Q: How does a binder grip a site that sets acidic side chains beside a patch of aliphatic and aromatic ones? It must offer polar partners to the first and fit closely against the second. The target is a ketosteroid isomerase-related protein from Actinomycetes, and the binder is a 93-residue minibinder.

Target: MSKTVDDNTPLAGANSPFFRIIKEGLDGLADGEDYYDLLAEDVVFEYLITVPGYPRRVEGRQGIIDLYSDYGDYVTLRSADNLHVHHDPRTSTVVLEYEVHGTSAVTGRPYDNRFVSVVTIKDRKVTHWRDYLDPIAVFDAQGWPQDRSS

Starting binder: GLTEEQKEKILKKFRRGFDYNLAIARVAGQGLKELDKLEEGLKEIVDRMVDKKKEYSEEEKEELKKLAKKELEEKFEKARKEAKEKEKAEAKQ

This is the structural model for those sequences.
């Protein structure tokens, strides 16, 4: 797999499959040596479809660092793939569709999620990130409790 | 030793992870067996995350683990009580 990394790396790190697929999708429109470095200091994140307990809005790069600094302790991401990119230069907006694949460190179950990220770029930095994820993927990774045989 | 500020800063971070996982468990309808497995998994994560903290002595690490696990156990006991009451109410319908 061209997007697969052999070892577990931090979500935002230079070798992260997440950073690599985002960097590929942004195609040189933003500068950064890791994911946090892509972000403007005053970036705004919105989580429009997400899971319970997750913030709806985070303001500032530091808030994003705080939110994801321990991500790898809860999820081991192995790869990211299935990238589709829609770039609107008029609005400086890039829409990224992609998947991530890994394992929940809490349950040991597979974690396979699908995302749409609507990314706004100004002065070669990400200034706004609107995120949509698949909540069912999170439930499945945590152990969906359904007794399917009944 | 650990100051009260250091303790609360660490607990606040763990609390976010605990509350996040419990909120998902509630919506997903996870029962007592799933809650037990989830609690055990989160205790292992507390151990791993604290063990990575190079700024703390082994004694301080053990204190932090105990504090975090105590809060985790309290939250999960409450969640199990809520799950038992839900099962009781549904059985009467």
């Amino acid at each position: 797999m061209s997007k697969t990394v052999d070892d577990n790396t931090p979500l935002a790190g230079a070798n992260s499959p997440f950073f690599r697929i985002i960097k590929e999708g942004l195609d040189g429109l933003a500068d950064g040596e890791d994911y946090y470095d892509l972000l403007a200091e005053d970036v705004v994140f919105e989580y429009l479809i997400t899971v319970p307990g997750y913030p709806r809005r985070v303001e500032g790069r530091q808030g994003i660092i705080d939110l994801y600094s321990d991500y790898g302790d809860y999820v081991t991401l192995r790869s990211a793939d299935n990238l589709h990119v829609h770039h609107d230069p008029r609005t400086s907006t890039v829409v990224l569709e992609y998947e991530v694949h890994g394992t929940s460190a809490v349950t040991g179950r597979p974690y396979d999620n699908r995302f749409v990220s609507v990314v706004t770029i100004k002065d070669r930095k990400v200034t706004h990130w609107r995120d949509y994820l698949d909540p069912i993927a999170v439930f499945d990774a945590q152990g969906w409790p359904q007794d399917r045989s009944s | 030793g650990l100051t009260e500020e250091q303790k609360e800063k660490i607990l606040k971070k763990f609390r976010r992870g605990f509350d996040y996982n419990l909120a998902i468990a509630r919506v997903a309808g996870q029962g007592l067996k799933e809650l037990d497995k989830l609690e055990e998994g989160l205790k292992e994560i507390v151990d791993r995350m604290v063990d990575k903290k190079k700024e703390y002595s082994e004694e301080e690490k053990e204190e932090l683990k105990k504090l975090a696990k105590k809060e985790l156990e309290e939250k999960f006991e409450k969640a199990r009580k809520e799950a038992k009451e839900k099962e009781k109410a549904e059985a009467k319908q």

A: The binder meets the site mainly with its first two helices. All structures and outcomes here are model predictions, untested by experiment.

Q: What does K13H/N21T do? Binder Lys13 hydrogen-bonds to target Ser69 and rests on Asp70, while binder Asn21 hydrogen-bonds to target Gln142.

A: It is predicted to be severely damaging, leaving no reliable pose. Both replacements are shorter and may fall short of their partners.

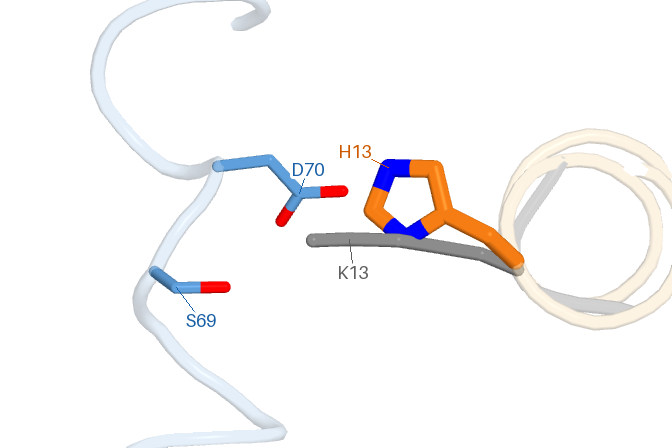
K13H is overlaid on the parent pose near target Ser69 and Asp70, with the old side chain gray, the new orange and the target blue. Each close-up shows one of several predicted models, with close polar atoms joined by dashes; the text follows the consensus of the predictions, so the two can differ.

Q: And Y20S/Q30E? Binder Tyr20 lies against target Val51 and Tyr54; binder Gln30 hydrogen-bonds to the backbone of target Gln142 and Gly143.

A: The modelled interface deteriorates sharply. Serine probably leaves a gap, and glutamate cannot donate hydrogen bonds as glutamine does.

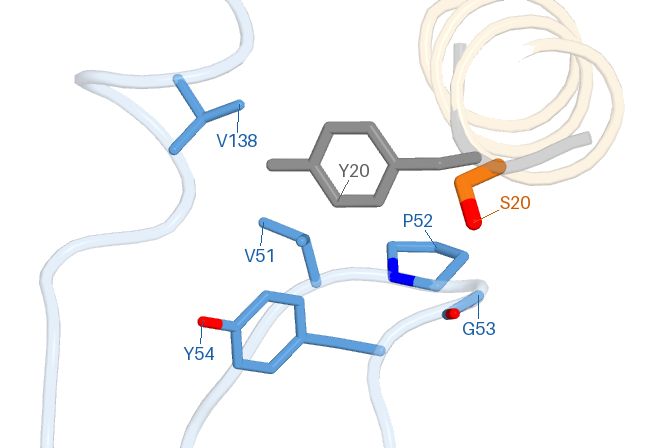
Y20S is overlaid on the parent pose near target Val51 and Tyr54.

Q: What about K13R/I24L/K86R? Binder Lys13 meets target Ser69 and Asp70, binder Ile24 touches target Val51, Phe139 and Gln142, and binder Lys86 has no steady partner.

A: This is expected to help and becomes the parent sequence. Arg13 forms a salt bridge with target Asp70, Leu24 additionally reaches target Val138, and Arg86 stays uninvolved. Charge pairing and fuller packing may outweigh the loss of binder hydrogen bonds to target Gln142.

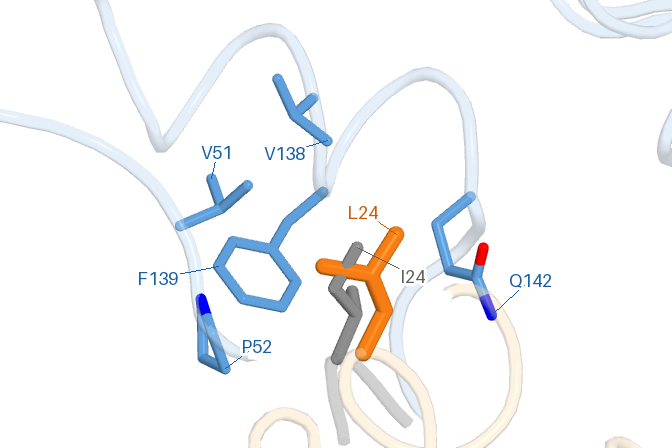
I24L is shown with target Val51, Val138, Phe139 and Gln142.

Q: How does A25T/M49F fare? Binder Ala25 grazes target Gln142, and binder Met49 leans on target Asp73 and Tyr74.

A: It is computed to be highly unfavorable, with no dependable placement. A branched side chain or rigid ring may crowd these spots.

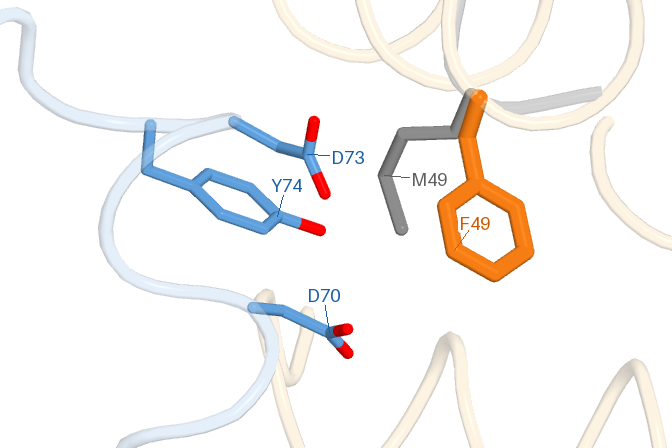
M49F is overlaid on the parent pose near target Asp73 and Tyr74.

Q: Take N21Y/G29Y/L42F. Binder Asn21 brushes target Tyr74, Val106 and Gln142, binder Gly29 skims target Pro145, and binder Leu42 sits on target Val106.

A: This variant is expected to hurt badly. The added rings perhaps need more room than the interface offers.

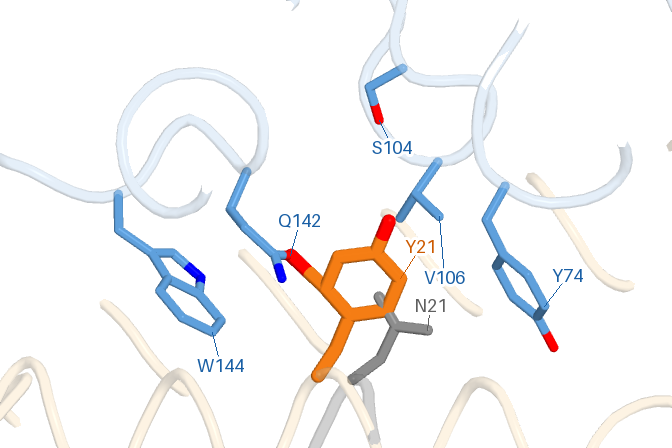
N21Y is shown with target Tyr74, Val106 and Gln142.

Q: What of R16K/E34D? Binder Arg16 hydrogen-bonds to target Asp66's backbone and pairs with Asp70. Binder Glu34 touches target Pro145 and hydrogen-bonds to Gln146's backbone.

A: The modelled interface improves, and both substitutions are kept. Lys16 bonds to the backbone of target Asp66 and Leu67, and Asp34 rests against target Gln146. Lysine may suit those carbonyls, but the salt bridge and binder Arg48's bond to target Ala105 disappear, so the contacts explain little.

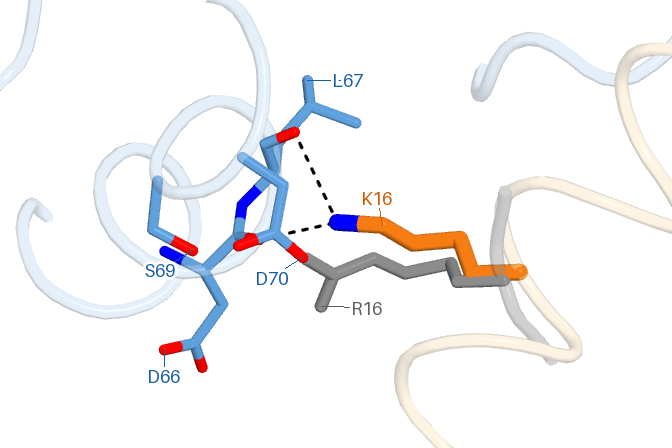
R16K is shown with target Asp66, Leu67 and Asp70.

Q: And L24F/K37G/I45M? Binder Leu24 nestles among target Val51, Val138, Phe139 and Gln142. Binder Lys37 grazes target Thr107, and binder Ile45 contacts target Tyr74, Ala105 and Val106.

A: It is predicted to be very damaging, and the pose becomes uncertain. Phenylalanine and methionine may fit poorly, and glycine could loosen the binder's second helix.

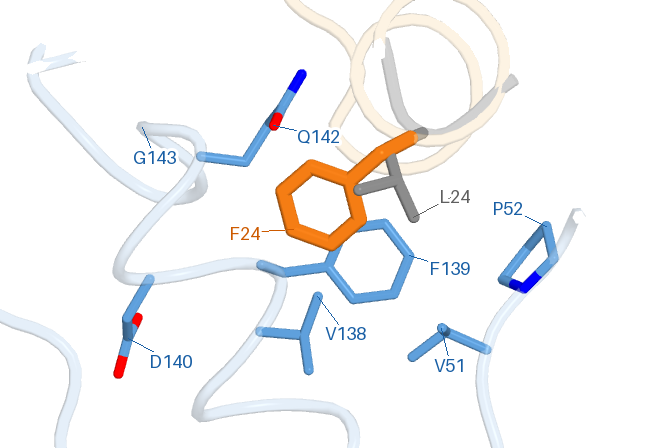
L24F is overlaid on the parent pose near target Val51, Val138 and Phe139.

Q: What happens with N21Q/L24Y? Binder Asn21's backbone hydrogen-bonds to target Gln142, and binder Leu24 occupies the patch around target Phe139.

A: The pair is computed to be strongly unfavorable. A ring at binder position 24 again seems too bulky, though the longer glutamine may share the blame.

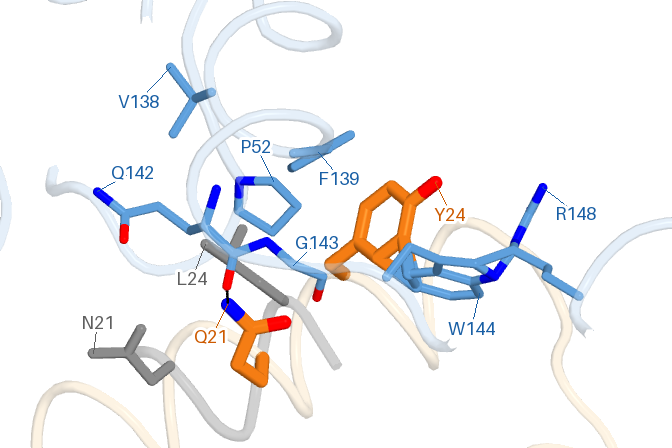
L24Y and N21Q are shown with target Val138, Phe139 and Gln142.

Q: Consider V27M/I45F/M49R. Binder Val27 touches target Pro52 and Phe139, binder Ile45 target Tyr74, Ala105 and Val106, and binder Met49 target Asp70 and Asp73.

A: The modelled interface deteriorates greatly. Every replacement is larger, so crowding may override any attraction between arginine and the target's aspartates.

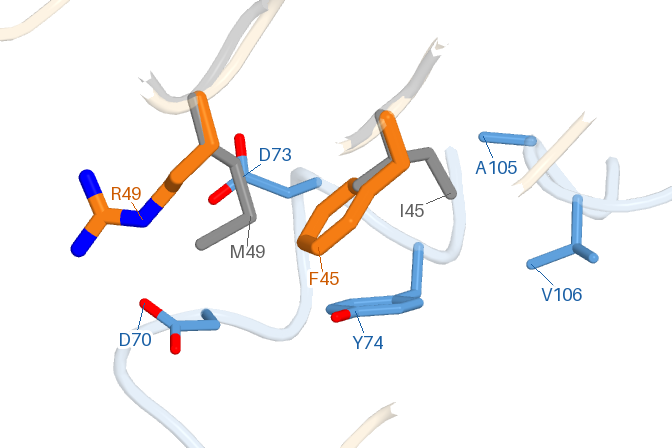
I45F and M49R are overlaid on the parent pose near target Asp73, Tyr74 and Val106.

Q: How about V27A/Q30D/M49K? Binder Val27 covers target Pro52 and Phe139, binder Gln30 just reaches target Gln142 and Gly143, and binder Met49 lies by target Asp70 and Asp73.

A: This is expected to hurt considerably, with no trustworthy pose. Alanine gives up nonpolar surface, and the new charges may be poorly accommodated.

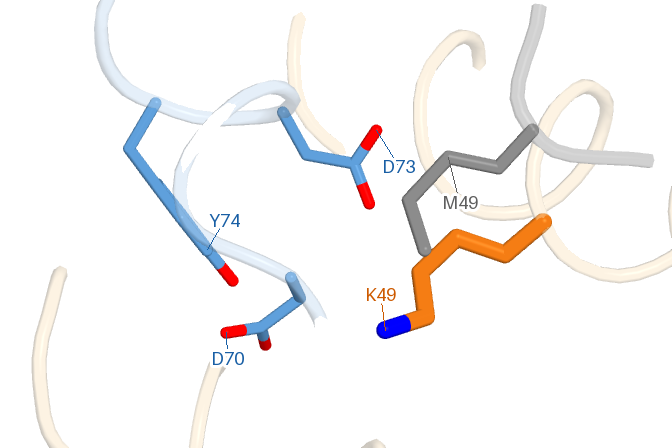
M49K is shown with target Asp70, Asp73 and Tyr74.

Q: What about G17L/A23G/M49Q? Binder Gly17 brushes target Tyr74, binder Ala23 skims target Pro52 and Gly53, and binder Met49 rests on target Asp70 and Asp73.

A: The variant is predicted to be advantageous and is carried forward. Leu17 lies against target Asp73 and Tyr74, hydrogen-bonding to the latter through backbone. Gln49 hydrogen-bonds to target Asp73, and Gly23 has no steady contact. Binder Arg13 shifts its salt bridge to target Asp73, while binder Lys16 takes up Asp70. Filled space and better polar pairing plausibly contribute together.

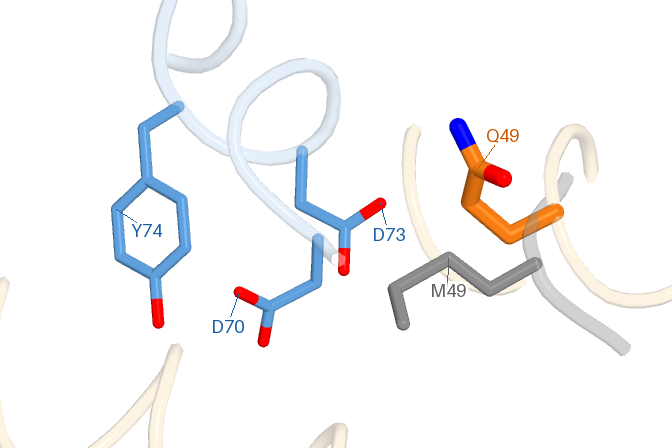
M49Q is shown with target Asp70, Asp73 and Tyr74.

Q: And R13Y/L42Q/E90F? Binder Arg13 touches target Asp70 and pairs with Asp73, binder Leu42 covers target Val106, and binder Glu90 has no steady partner.

A: It is computed to be markedly unfavorable. Tyrosine cannot form the salt bridge, and glutamine is probably a poor neighbor for valine.

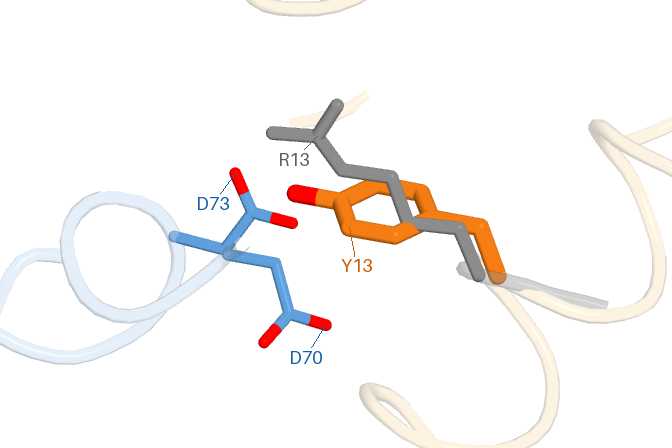
R13Y is overlaid on the parent pose near target Asp70 and Asp73.

Q: What of R13Y/Y20M/L24R? Binder Arg13 pairs with target Asp73, binder Tyr20 contacts target Val51 and Tyr74, and binder Leu24 sits by target Val138 and Phe139.

A: Severe damage is predicted, and no clear pose emerges. A likely cause is removing charge from the acidic region while adding it to the nonpolar one.

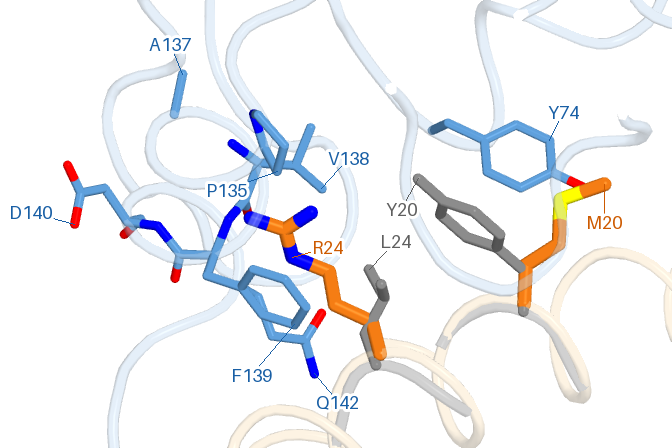
L24R and Y20M are overlaid on the parent pose near target Tyr74, Val138 and Phe139.

Q: Take Y20H/K33L/I45D. Binder Tyr20 touches target Val51 and Tyr74, binder Lys33 has no lasting contact, and binder Ile45 meets target Ala105 and Val106.

A: The modelled interface deteriorates drastically. Histidine offers less packing surface, and burying aspartate against nonpolar residues is probably costly.

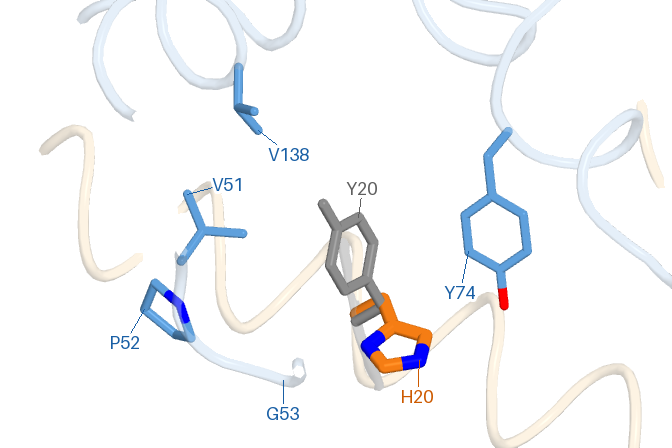
Y20H is overlaid on the parent pose near target Val51 and Tyr74.

Q: How does R13K/Q49K/E90S fare? Binder Arg13 and Gln49 both engage target Asp73, by salt bridge and hydrogen bond respectively; binder Glu90 has no steady contact.

A: It is expected to hurt substantially. Lys13 was present at the start, so suspicion falls on Lys49, although the contacts do not explain why lysine would fare poorly beside an aspartate.

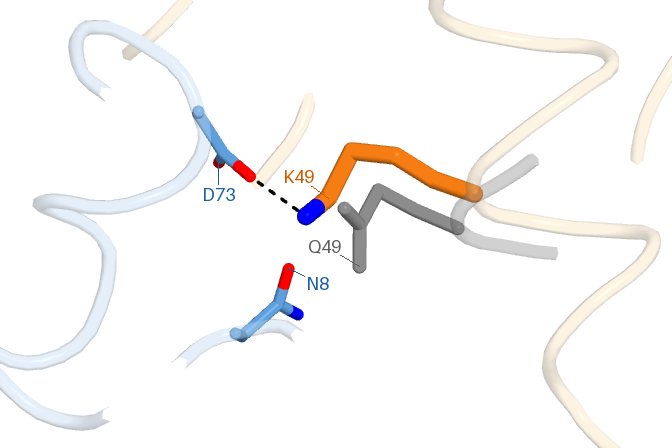
Q49K is shown with target Asn8 and Asp73.

Q: And Q30V/I45V? Binder Gln30 hydrogen-bonds to target Gln142 and Gly143's backbone, and binder Ile45 rests on target Ala105 and Val106.

A: The pair is computed to be favorable and is kept. Val30 settles on target Trp144, as does binder Ala25, while Val45 retains its partners and adds target Asp73. Binder Asn21 gains a hydrogen bond to target Gln142, though binder Gln49 loses its bond to Asp73. Compact nonpolar side chains may allow closer seating.

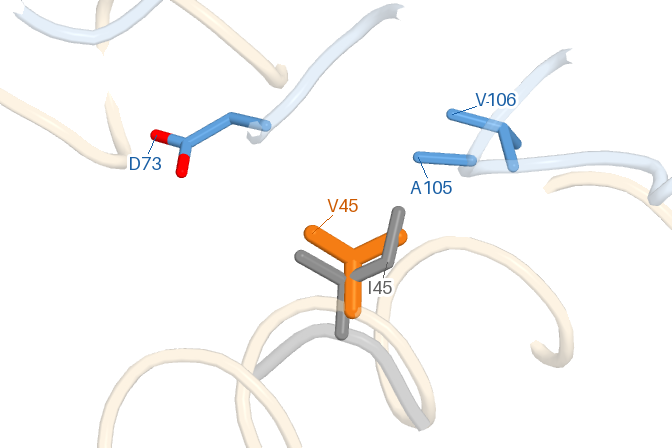
I45V is shown with target Asp73, Ala105 and Val106.

Q: Which design is best overall?

A: That last variant, whose modelled interface is confident and far better than the starting one.

Final binder: GLTEEQKEKILKRFRKLFDYNLGLARVAGVGLKDLDKLEEGLKEVVDRQVDKKKEYSEEEKEELKKLAKKELEEKFEKARKEAKEREKAEAKQ

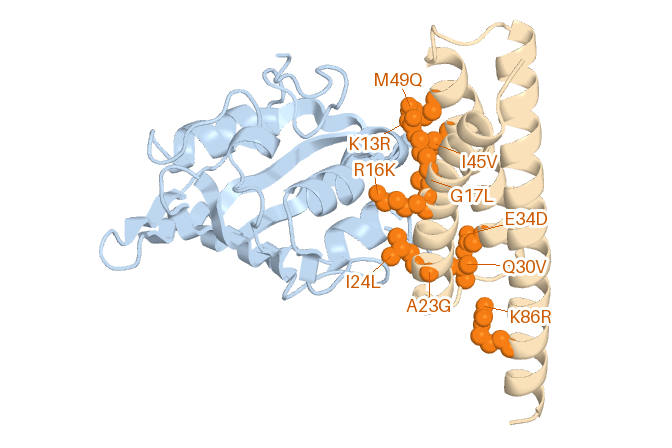
The final complex shows the target in pale blue and the binder in pale orange, with side chains that differ from the start as orange spheres.

Q: What does this target want from a binder?

A: At the acidic helix, the predictions favor binder Arg13 and Lys16 opposite target Asp73 and Asp70, with neutral Gln49 nearby and Leu17 against target Tyr74. At the nonpolar patch they favor binder Tyr20 on target Val51, Leu24 and Val27 on target Pro52 and Phe139, and small side chains at binder positions 25, 28 and 30 on target Trp144. Binder Asn21 supplies a hydrogen bond to target Gln142, and binder Leu42 and Val45 cover target Val106.

They disfavor replacing binder Tyr20 or Asn21, rings at binder positions 13, 24, 42, 45 or 49, acids at 30 or 45, and positive charge at 24 or 49. Every substitution came with others, so each individual preference remains an inference.